# Designing a minibinder against 16S rRNA aminocarboxypropyltransferase

A loop tyrosine, offering a broad ring to pack against, is the landmark of this site on the 16S rRNA aminocarboxypropyltransferase of Thermoplasma acidophilum.

Target: MIYIYFIYLKQDDPKKSTMRKLERFGIARRISPGGARDKLMLTRSADTVLSKNDRFIAERSGICVIEGSWNREDTFAGLRFPYGRRLPKLLAANPVNYGKLEKLSSIEAVAAALYIMGFQDDASAILSKYTWGQNFLQLNKNPLDEYREADPEKIPEIENAYF

Starting binder: DIEDEFFELFKELGPKILKYLLENADKFKEFLKKIAKSDDKELSKDFRERLKIFKKFLEFLEKFFR

Here is the predicted structure of the unmutated complex.
């Protein structure tokens, strides 16, 4: 089982938080930014794209996502996530951004990362908590399968072919 | 404004995802219908409208590439 963590930042609508829903199910755990340094961190600002090879970090230390806005950007200015990864491009299936490129909810981001790292059953299991969740995997099946099978250096090429 | 949204989305998608969507359009329309019929109270009126728009986008692609 891959441990799932999140850093929770203030949001306009807390009811739309997908990570707080998982927290209520006991599946995800809230942590501080300082506690996330050893985690595989999903962030769009990372230079390194997530690949299958990141599974060993996830198995060792868990996966983390940041949920909310960077209202206090200077608060995090000096904080580095040594295992930061960006997801390759995917289509969102969540209620806010359905069909939009790169507008994934936090749970979609975690599920995509799990899928690409070879934990497809875990990805499906966490998405099952959401009526719309399994559609995310179907909407993106072919690019997700290709990202999962690819050598890491080929992932940008696959991204560009799809998107 | 719907067609403007379709045009912007079309411009941002590469040929491989467009082909995938076209080849599976009936399947995706089925998924969208299933979600739209659900009783989940967390699914807003706005979300259900968004699903309708995406279904029309698939129809746009089918017509554009016939």
């Amino acid at each position: 089982m891959i441990y799932i963590y999140f850093i929770y930042l203030k949001q306009d609508d807390p009811k739309k938080s997908t990570m707080r829903k998982l927290e209520r199910f006991g599946i995800a755990r809230r942590i501080s930014p300082g506690g996330a340094r050893d985690k595989l961190m999903l962030t769009r600002s990372a230079d390194t794209v997530l690949s299958k090879n990141d599974r060993f970090i996830a198995e060792r230390s868990g996966i983390c996502v940041i949920e909310g806005s960077w209202n206090r950007e200077d608060t995090f200015a000096g904080l580095r996530f040594p295992y930061g990864r960006r997801l390759p491009k995917l289509l969102a299936a969540n209620p806010v951004n359905y069909g939009k490129l790169e507008k994934l909810s936090s749970i979609e981001a975690v599920a995509a990362a799990l899928y690409i790292m070879g934990f497809q059953d875990d990805a499906s299991a966490i998405l099952s908590k959401y009526t719309w969740g399994q559609n995310f995997l179907q909407l993106n099946k072919n690019p997700l399968d290709e990202y999962r099978e690819a050598d890491p250096e080929k992932i940008p090429e696959i991204e560009n072919a799809y998107f | 404004d719907i067609e403007d949204e379709f045009f912007e989305l079309f411009k941002e998608l590469g040929p491989k995802i467009l082909k995938y969507l076209l080849e599976n359009a009936d399947k995706f329309k089925e998924f969208l219908k299933k979600i739209a019929k659900s009783d989940d109270k967390e699914l807003s009126k706005d979300f259900r409208e968004r699903l309708k728009i995406f279904k029309k986008f698939l129809e746009f692609l089918e017509k554009f590439f016939r």

All structures and effects on binding here are a prediction model's estimates, not measurements.

That tyrosine, target Tyr98, initially meets binder Leu32, Phe47, Arg50, Leu51 and Phe54. Binder Leu13, Gly14, Lys16 and Ile17 cover a second patch, around target Tyr162 and Phe163. Below, residues numbered up to 66 are the binder's, except target Lys21. Each design is made from, and compared with, the best design so far.

## G14L+K27L+F54W

What do leucines at loop position 14 and in helix 2 do alongside a tryptophan in helix 3?

Prediction: A large loss of binding, with no reliable pose. Gly14 had made a backbone hydrogen bond with target Tyr162, Lys27 had grazed Gln138, and Phe54 had rested on Tyr98, Gly99 and Leu139. Added bulk may crowd either patch.

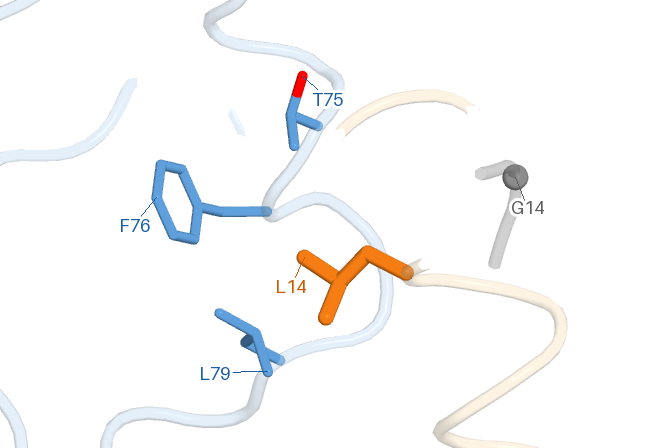
G14L with the old binder overlaid on the new pose, near target Thr75, Phe76 and Leu79 (old side chain gray, new orange, target blue). Each close-up shows one of several predicted models, with close polar atoms joined by dashes; the text follows the consensus of the predictions, so the two can differ.

## F31Y

What if Phe31, in helix 2, gains a hydroxyl?

Prediction: Binding is essentially unchanged. The ring still lies against target Asn135 and adds a hydrogen bond to the Trp132 backbone. Phe47 loses its contact with Trp132, perhaps offsetting that bond. Phe31 stays.

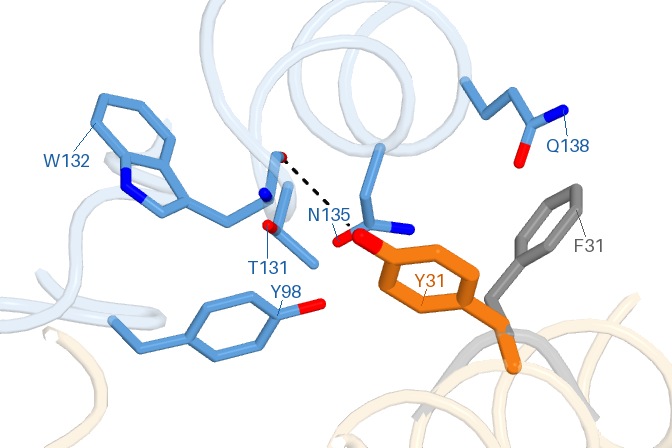
F31Y beside target Trp132 and Asn135.

## L21I

Does moving a side-chain branch in helix 2 matter?

Prediction: Binding probably weakens. Leu21 only brushes target Leu139, and isoleucine only brushes Leu91. Contacts shift elsewhere, with Phe47 leaving Tyr98 and Phe54 leaving Leu139, so the effect may travel through the binder's own packing.

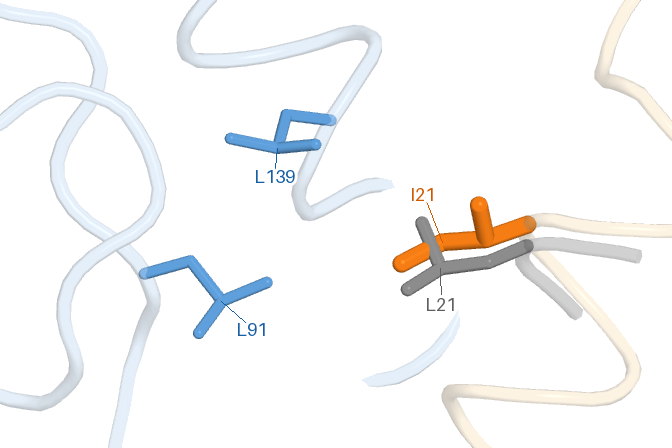
L21I with target Leu91 and Leu139.

## S38Q+E42Y+F47L

How do two loop mutations combine with a leucine in helix 3?

Prediction: Affinity is expected to fall, and the pose becomes uncertain. Ser38 had no steady contact, but Glu42 had a salt bridge to target Lys21, and Phe47 lay against Pro95, Tyr98 and Trp132. The mutations' separate effects are unknown.

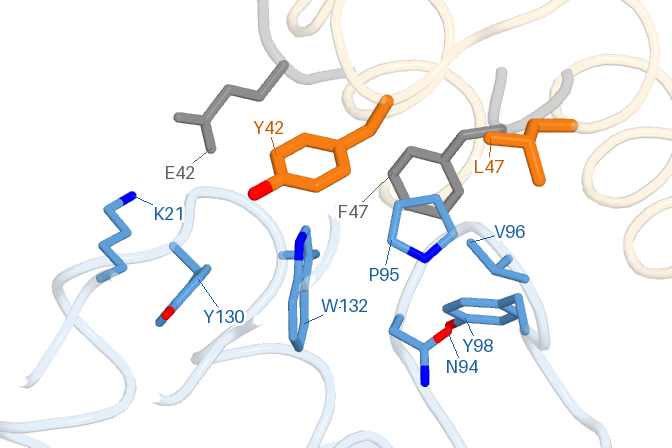
F47L and E42Y near target Lys21, Pro95, Tyr98 and Trp132.

## E42Q

What happens when loop residue Glu42 loses its charge?

Prediction: Modelled affinity holds steady. The salt bridge with target Lys21 fades to a glancing contact, suggesting that it contributes little, as is common where water competes for charges. Glu42 stays.

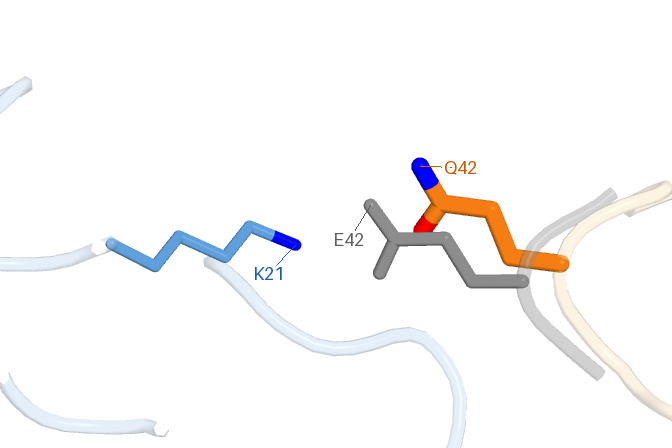
E42Q beside target Lys21.

## F28I

What if a ring in helix 2 becomes a smaller, branched side chain?

Prediction: F28I is predicted to strengthen binding and is carried forward. Phe28 touched target Gln138 and Leu139, while isoleucine keeps only Leu139. Tyr20 gains a hydrogen bond to Gln138 and Ile35 reaches Trp132, so less bulk may let the helix settle better.

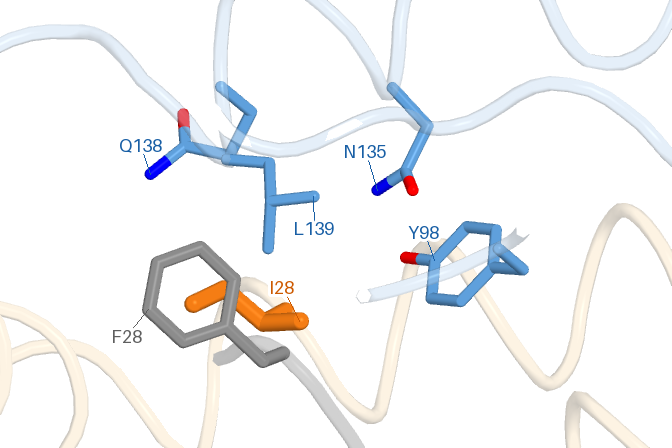
F28I with target Gln138 and Leu139.

## K16F+N24W+L51V

How do two aromatics in helix 2 fare with a valine in helix 3?

Prediction: Computed affinity is far lower, and the binder cannot be placed reliably. Lys16 had paired with target Glu146, Asn24 had skimmed Gln138, and Leu51 had touched Tyr98. Tryptophan may crowd the interface, or valine may fall short of Tyr98.

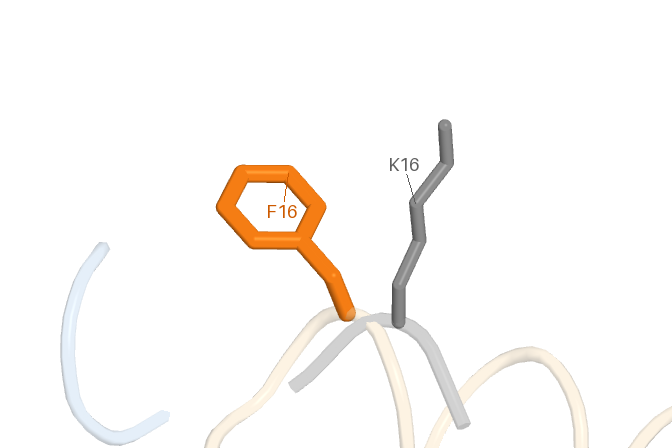
K16F, with the old binder overlaid on the new pose and no target residue close enough to draw.

## E12Q+Y20H+D40S

What follows from polar swaps in helix 1, helix 2 and a loop?

Prediction: No clear change in binding, so none is kept. Tyr20 hydrogen-bonded to target Gln138, whereas histidine bonds to Asn142 and the Leu139 backbone. Ser40 preserves the bond to Thr131, and position 12 stays peripheral. These polar groups seem able to substitute for the originals.

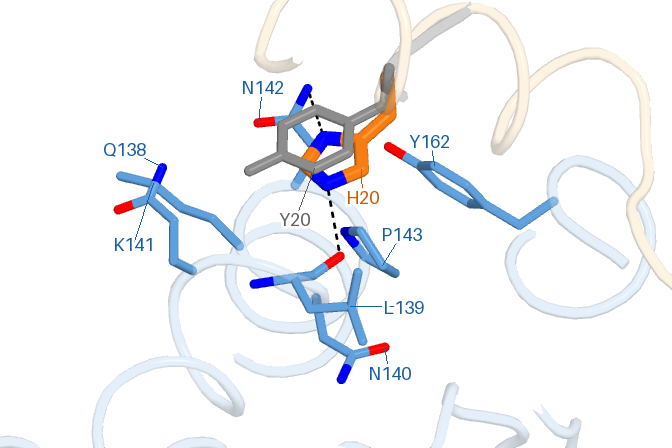
Y20H among target Gln138, Leu139 and Asn142.

## L9S+Y20L+L43Y

What about serine in helix 1, leucine in helix 2 and tyrosine in a loop?

Prediction: Binding is expected to weaken sharply, leaving no dependable pose. Leu20 cannot make tyrosine's hydrogen bonds to target Gln138. However, Leu43 had touched Thr131, and Leu9, without a steady target contact, may support the fold, so the cause is unresolved.

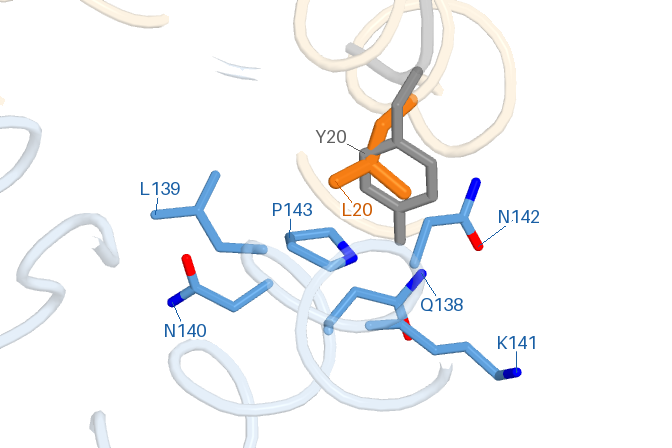
Y20L with target Gln138 and Asn142.

## G14M+L43S+F47E

How does the binder respond to two loop mutations and an acid in helix 3?

Prediction: A large predicted loss, without a trustworthy pose. Glutamate puts a charge where Phe47 met the largely nonpolar target Pro95, Tyr98 and Trp132. Methionine may distort the Gly14 loop beside Tyr162, and serine removes the leucine that touched Thr131.

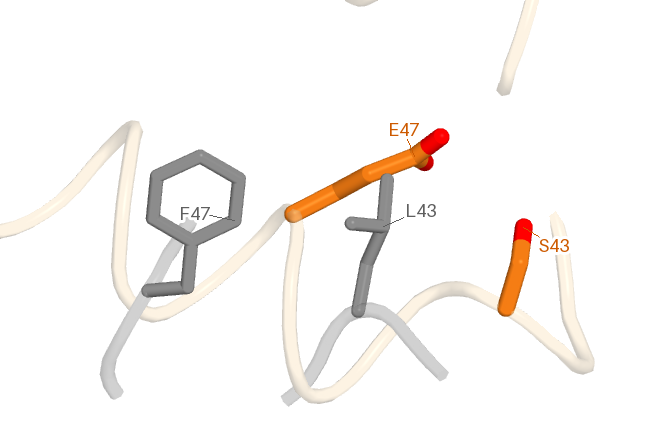
F47E and L43S, with the old binder overlaid on the new pose and no target residue within drawing range.

## I17M+K52F

What do methionine in helix 2 and phenylalanine in helix 3 bring?

Prediction: A large predicted gain, and both are kept. Met17 touches the same target residues as Ile17: Leu91, Pro143, Tyr162 and Phe163. Its flexible, unbranched chain may fit this hydrophobic pocket better, and nearby Leu13 now reaches Leu91. Phe52 has no steady target contact but could act through the fold, so neither earns sole credit.

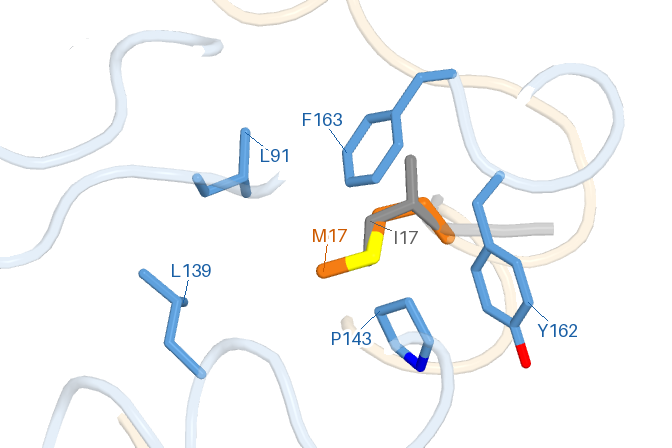
I17M among target Leu91, Pro143, Tyr162 and Phe163.

## R50V

What if Arg50, in helix 3, becomes small and nonpolar?

Prediction: Computed affinity barely moves. Valine gives up a hydrogen bond to the target Tyr98 backbone, but packs against that residue and removes a positive charge near Lys100. These effects may cancel, and the mutation is not kept.

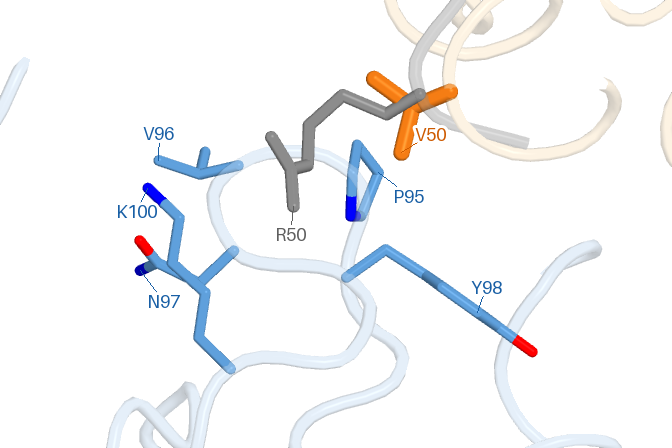
R50V near target Tyr98 and Lys100.

## K16F

What does this helix 2 mutation do alone?

Prediction: Binding is expected to stay level, and Lys16 remains. Phenylalanine loses the salt bridge to target Glu146 but retains the backbone bond to Ala161 and the packing against Ala161 and Tyr162. The earlier loss with K16F therefore probably involved N24W or L51V.

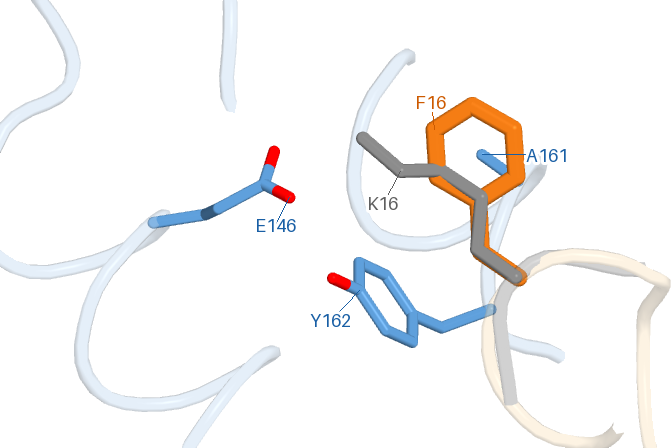
K16F beside target Glu146, Ala161 and Tyr162.

## Y20R+S44T+R50K

How does arginine in helix 2 combine with conservative swaps in a loop and helix 3?

Prediction: Modelled affinity drops steeply, and no convincing pose emerges. Tyr20 had bonded to the target Gln138 backbone and lain against Lys141, which might repel arginine. Ser44 had no steady contact, while Arg50 had bonded to the Tyr98 backbone.

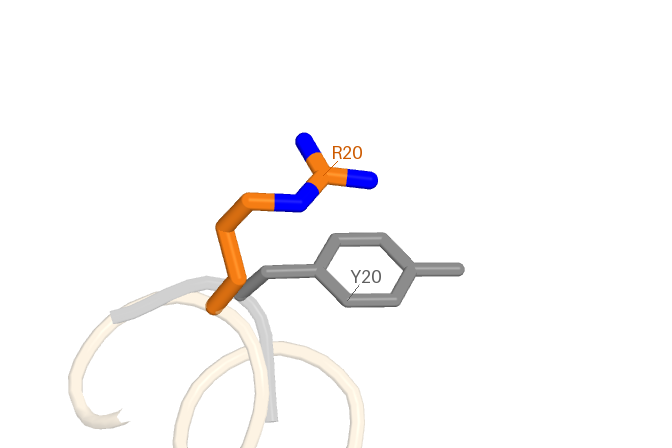
Y20R, with the old binder overlaid on the new pose and no target residue near enough to show.

## E12F+F47V

What if helix 1 gains a ring while helix 3 loses one?

Prediction: Binding comes out about the same, and neither is kept. Phe12 touches target Leu101, as glutamate did. Val47 holds Pro95 but loses Tyr98 and Trp132, while Leu43 moves onto Pro95. Position 47 apparently need not be aromatic, although Phe12 could be compensating.

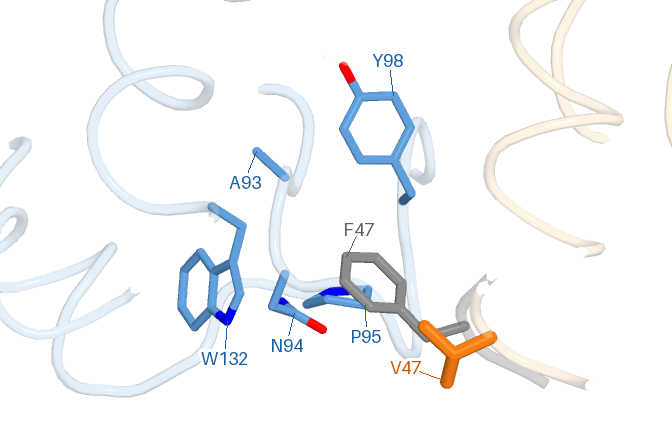
F47V with target Pro95, Tyr98 and Trp132.

## K16W+M17V

What happens when one residue in helix 2 grows and its neighbor shrinks?

Prediction: The pair is predicted to weaken binding greatly, leaving the pose unresolved. Valine may underfill the target pocket around Pro143 and Phe163. K16F suggests that the Glu146 salt bridge is dispensable, though tryptophan's bulk could also hurt.

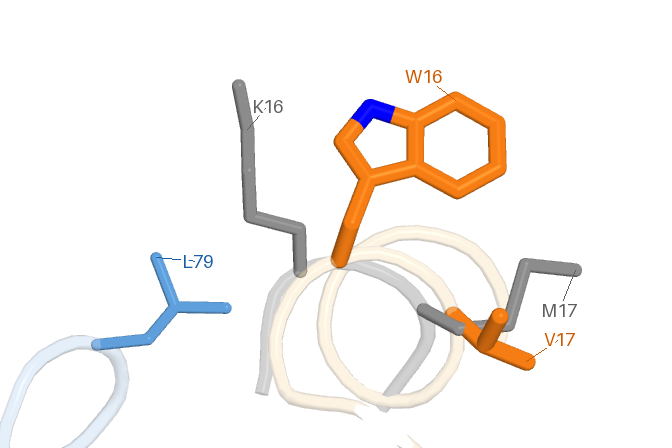
M17V and K16W, with the old binder overlaid on the new pose, near target Leu79.

## I35V+R50M

How do valine in helix 2 and methionine in helix 3 fare?

Prediction: A loss in modelled affinity. Val35 keeps target Trp132 but trades Asn135 for Thr131, and Met50 only grazes Tyr98. Since R50V was tolerated, thinner packing is a likelier cause than losing arginine's hydrogen bond.

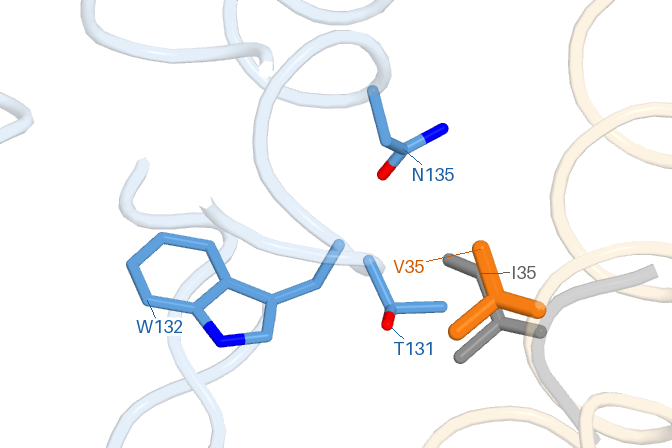
I35V with target Thr131, Trp132 and Asn135.

## D1S+I35L+R50K

What if those positions take leucine and lysine, with serine at the N-terminus?

Prediction: A slight predicted gain, and all three are carried forward. Leu35 touches target Thr131 and Trp132, as valine did. Lys50 loses the bond to the Tyr98 backbone and skims that loop, while position 1 has no steady contact. The contacts do not explain the gain.

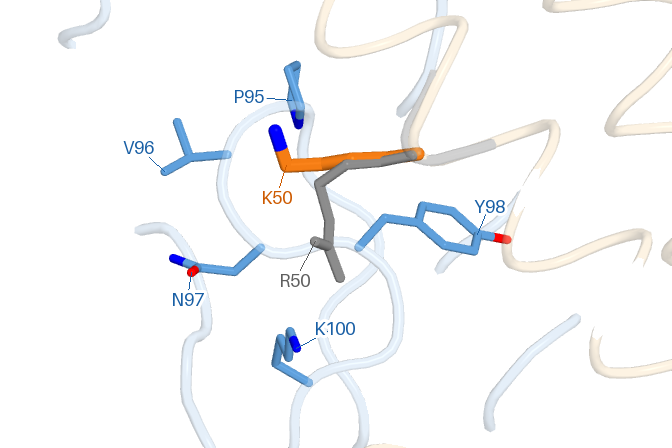
R50K near target Pro95, Val96 and Tyr98.

## K27D+K37A+L43V

What comes of replacing two helix 2 lysines and shortening a loop leucine?

Prediction: Computed affinity is higher, and all three are kept. Lys27 only grazed target Gln138, whereas Asp27 hydrogen-bonds to it through its own backbone. Position 37 still has no steady contact, Val43 now brushes Thr131, and Glu42 gains hydrogen bonds to Thr131. The added bonds may explain the gain, but no mutation is isolated.

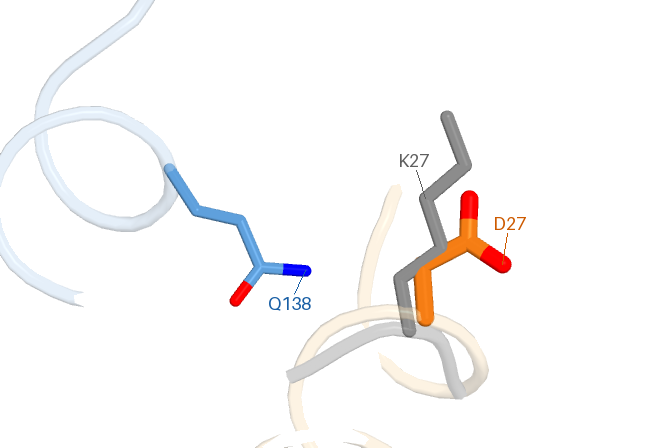
K27D beside target Gln138.

## What the predictions favor

The best design overall carries D1S+I17M+K27D+F28I+I35L+K37A+L43V+R50K+K52F. Its interface is confidently modelled, and its predicted affinity is far higher than at the start.

Final binder: SIEDEFFELFKELGPKMLKYLLENADDIKEFLKKLAASDDKEVSKDFREKLFIFKKFLEFLEKFFR

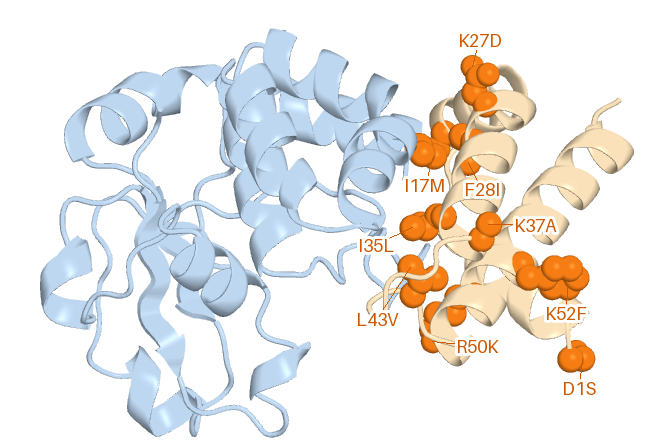
The final complex, with the target pale blue, the binder pale orange and mutated side chains as orange spheres.

The predictions favor hydrophobic cover on two target patches. Binder Met17, part of the largest predicted gain, occupies the pocket of Leu91, Pro143, Tyr162 and Phe163, flanked by backbone hydrogen bonds from Gly14 and Lys16. Binder Leu32, Phe47, Leu51 and Phe54 surround target Tyr98.

Along helix 2, the predictions favor isoleucine over phenylalanine at 28, a hydrogen-bonding ring such as tyrosine or histidine at 20, and leucine or isoleucine at 35, against target Trp132. Polar side chains at 40 and 42 suit target Thr131. Either salt bridge, from 16 or 42, can go at little predicted cost.

They disfavor designs that replace Gly14, shorten 17, remove the ring at 20 or put a charge at 47, although each of these warnings rests on mutations made in combination.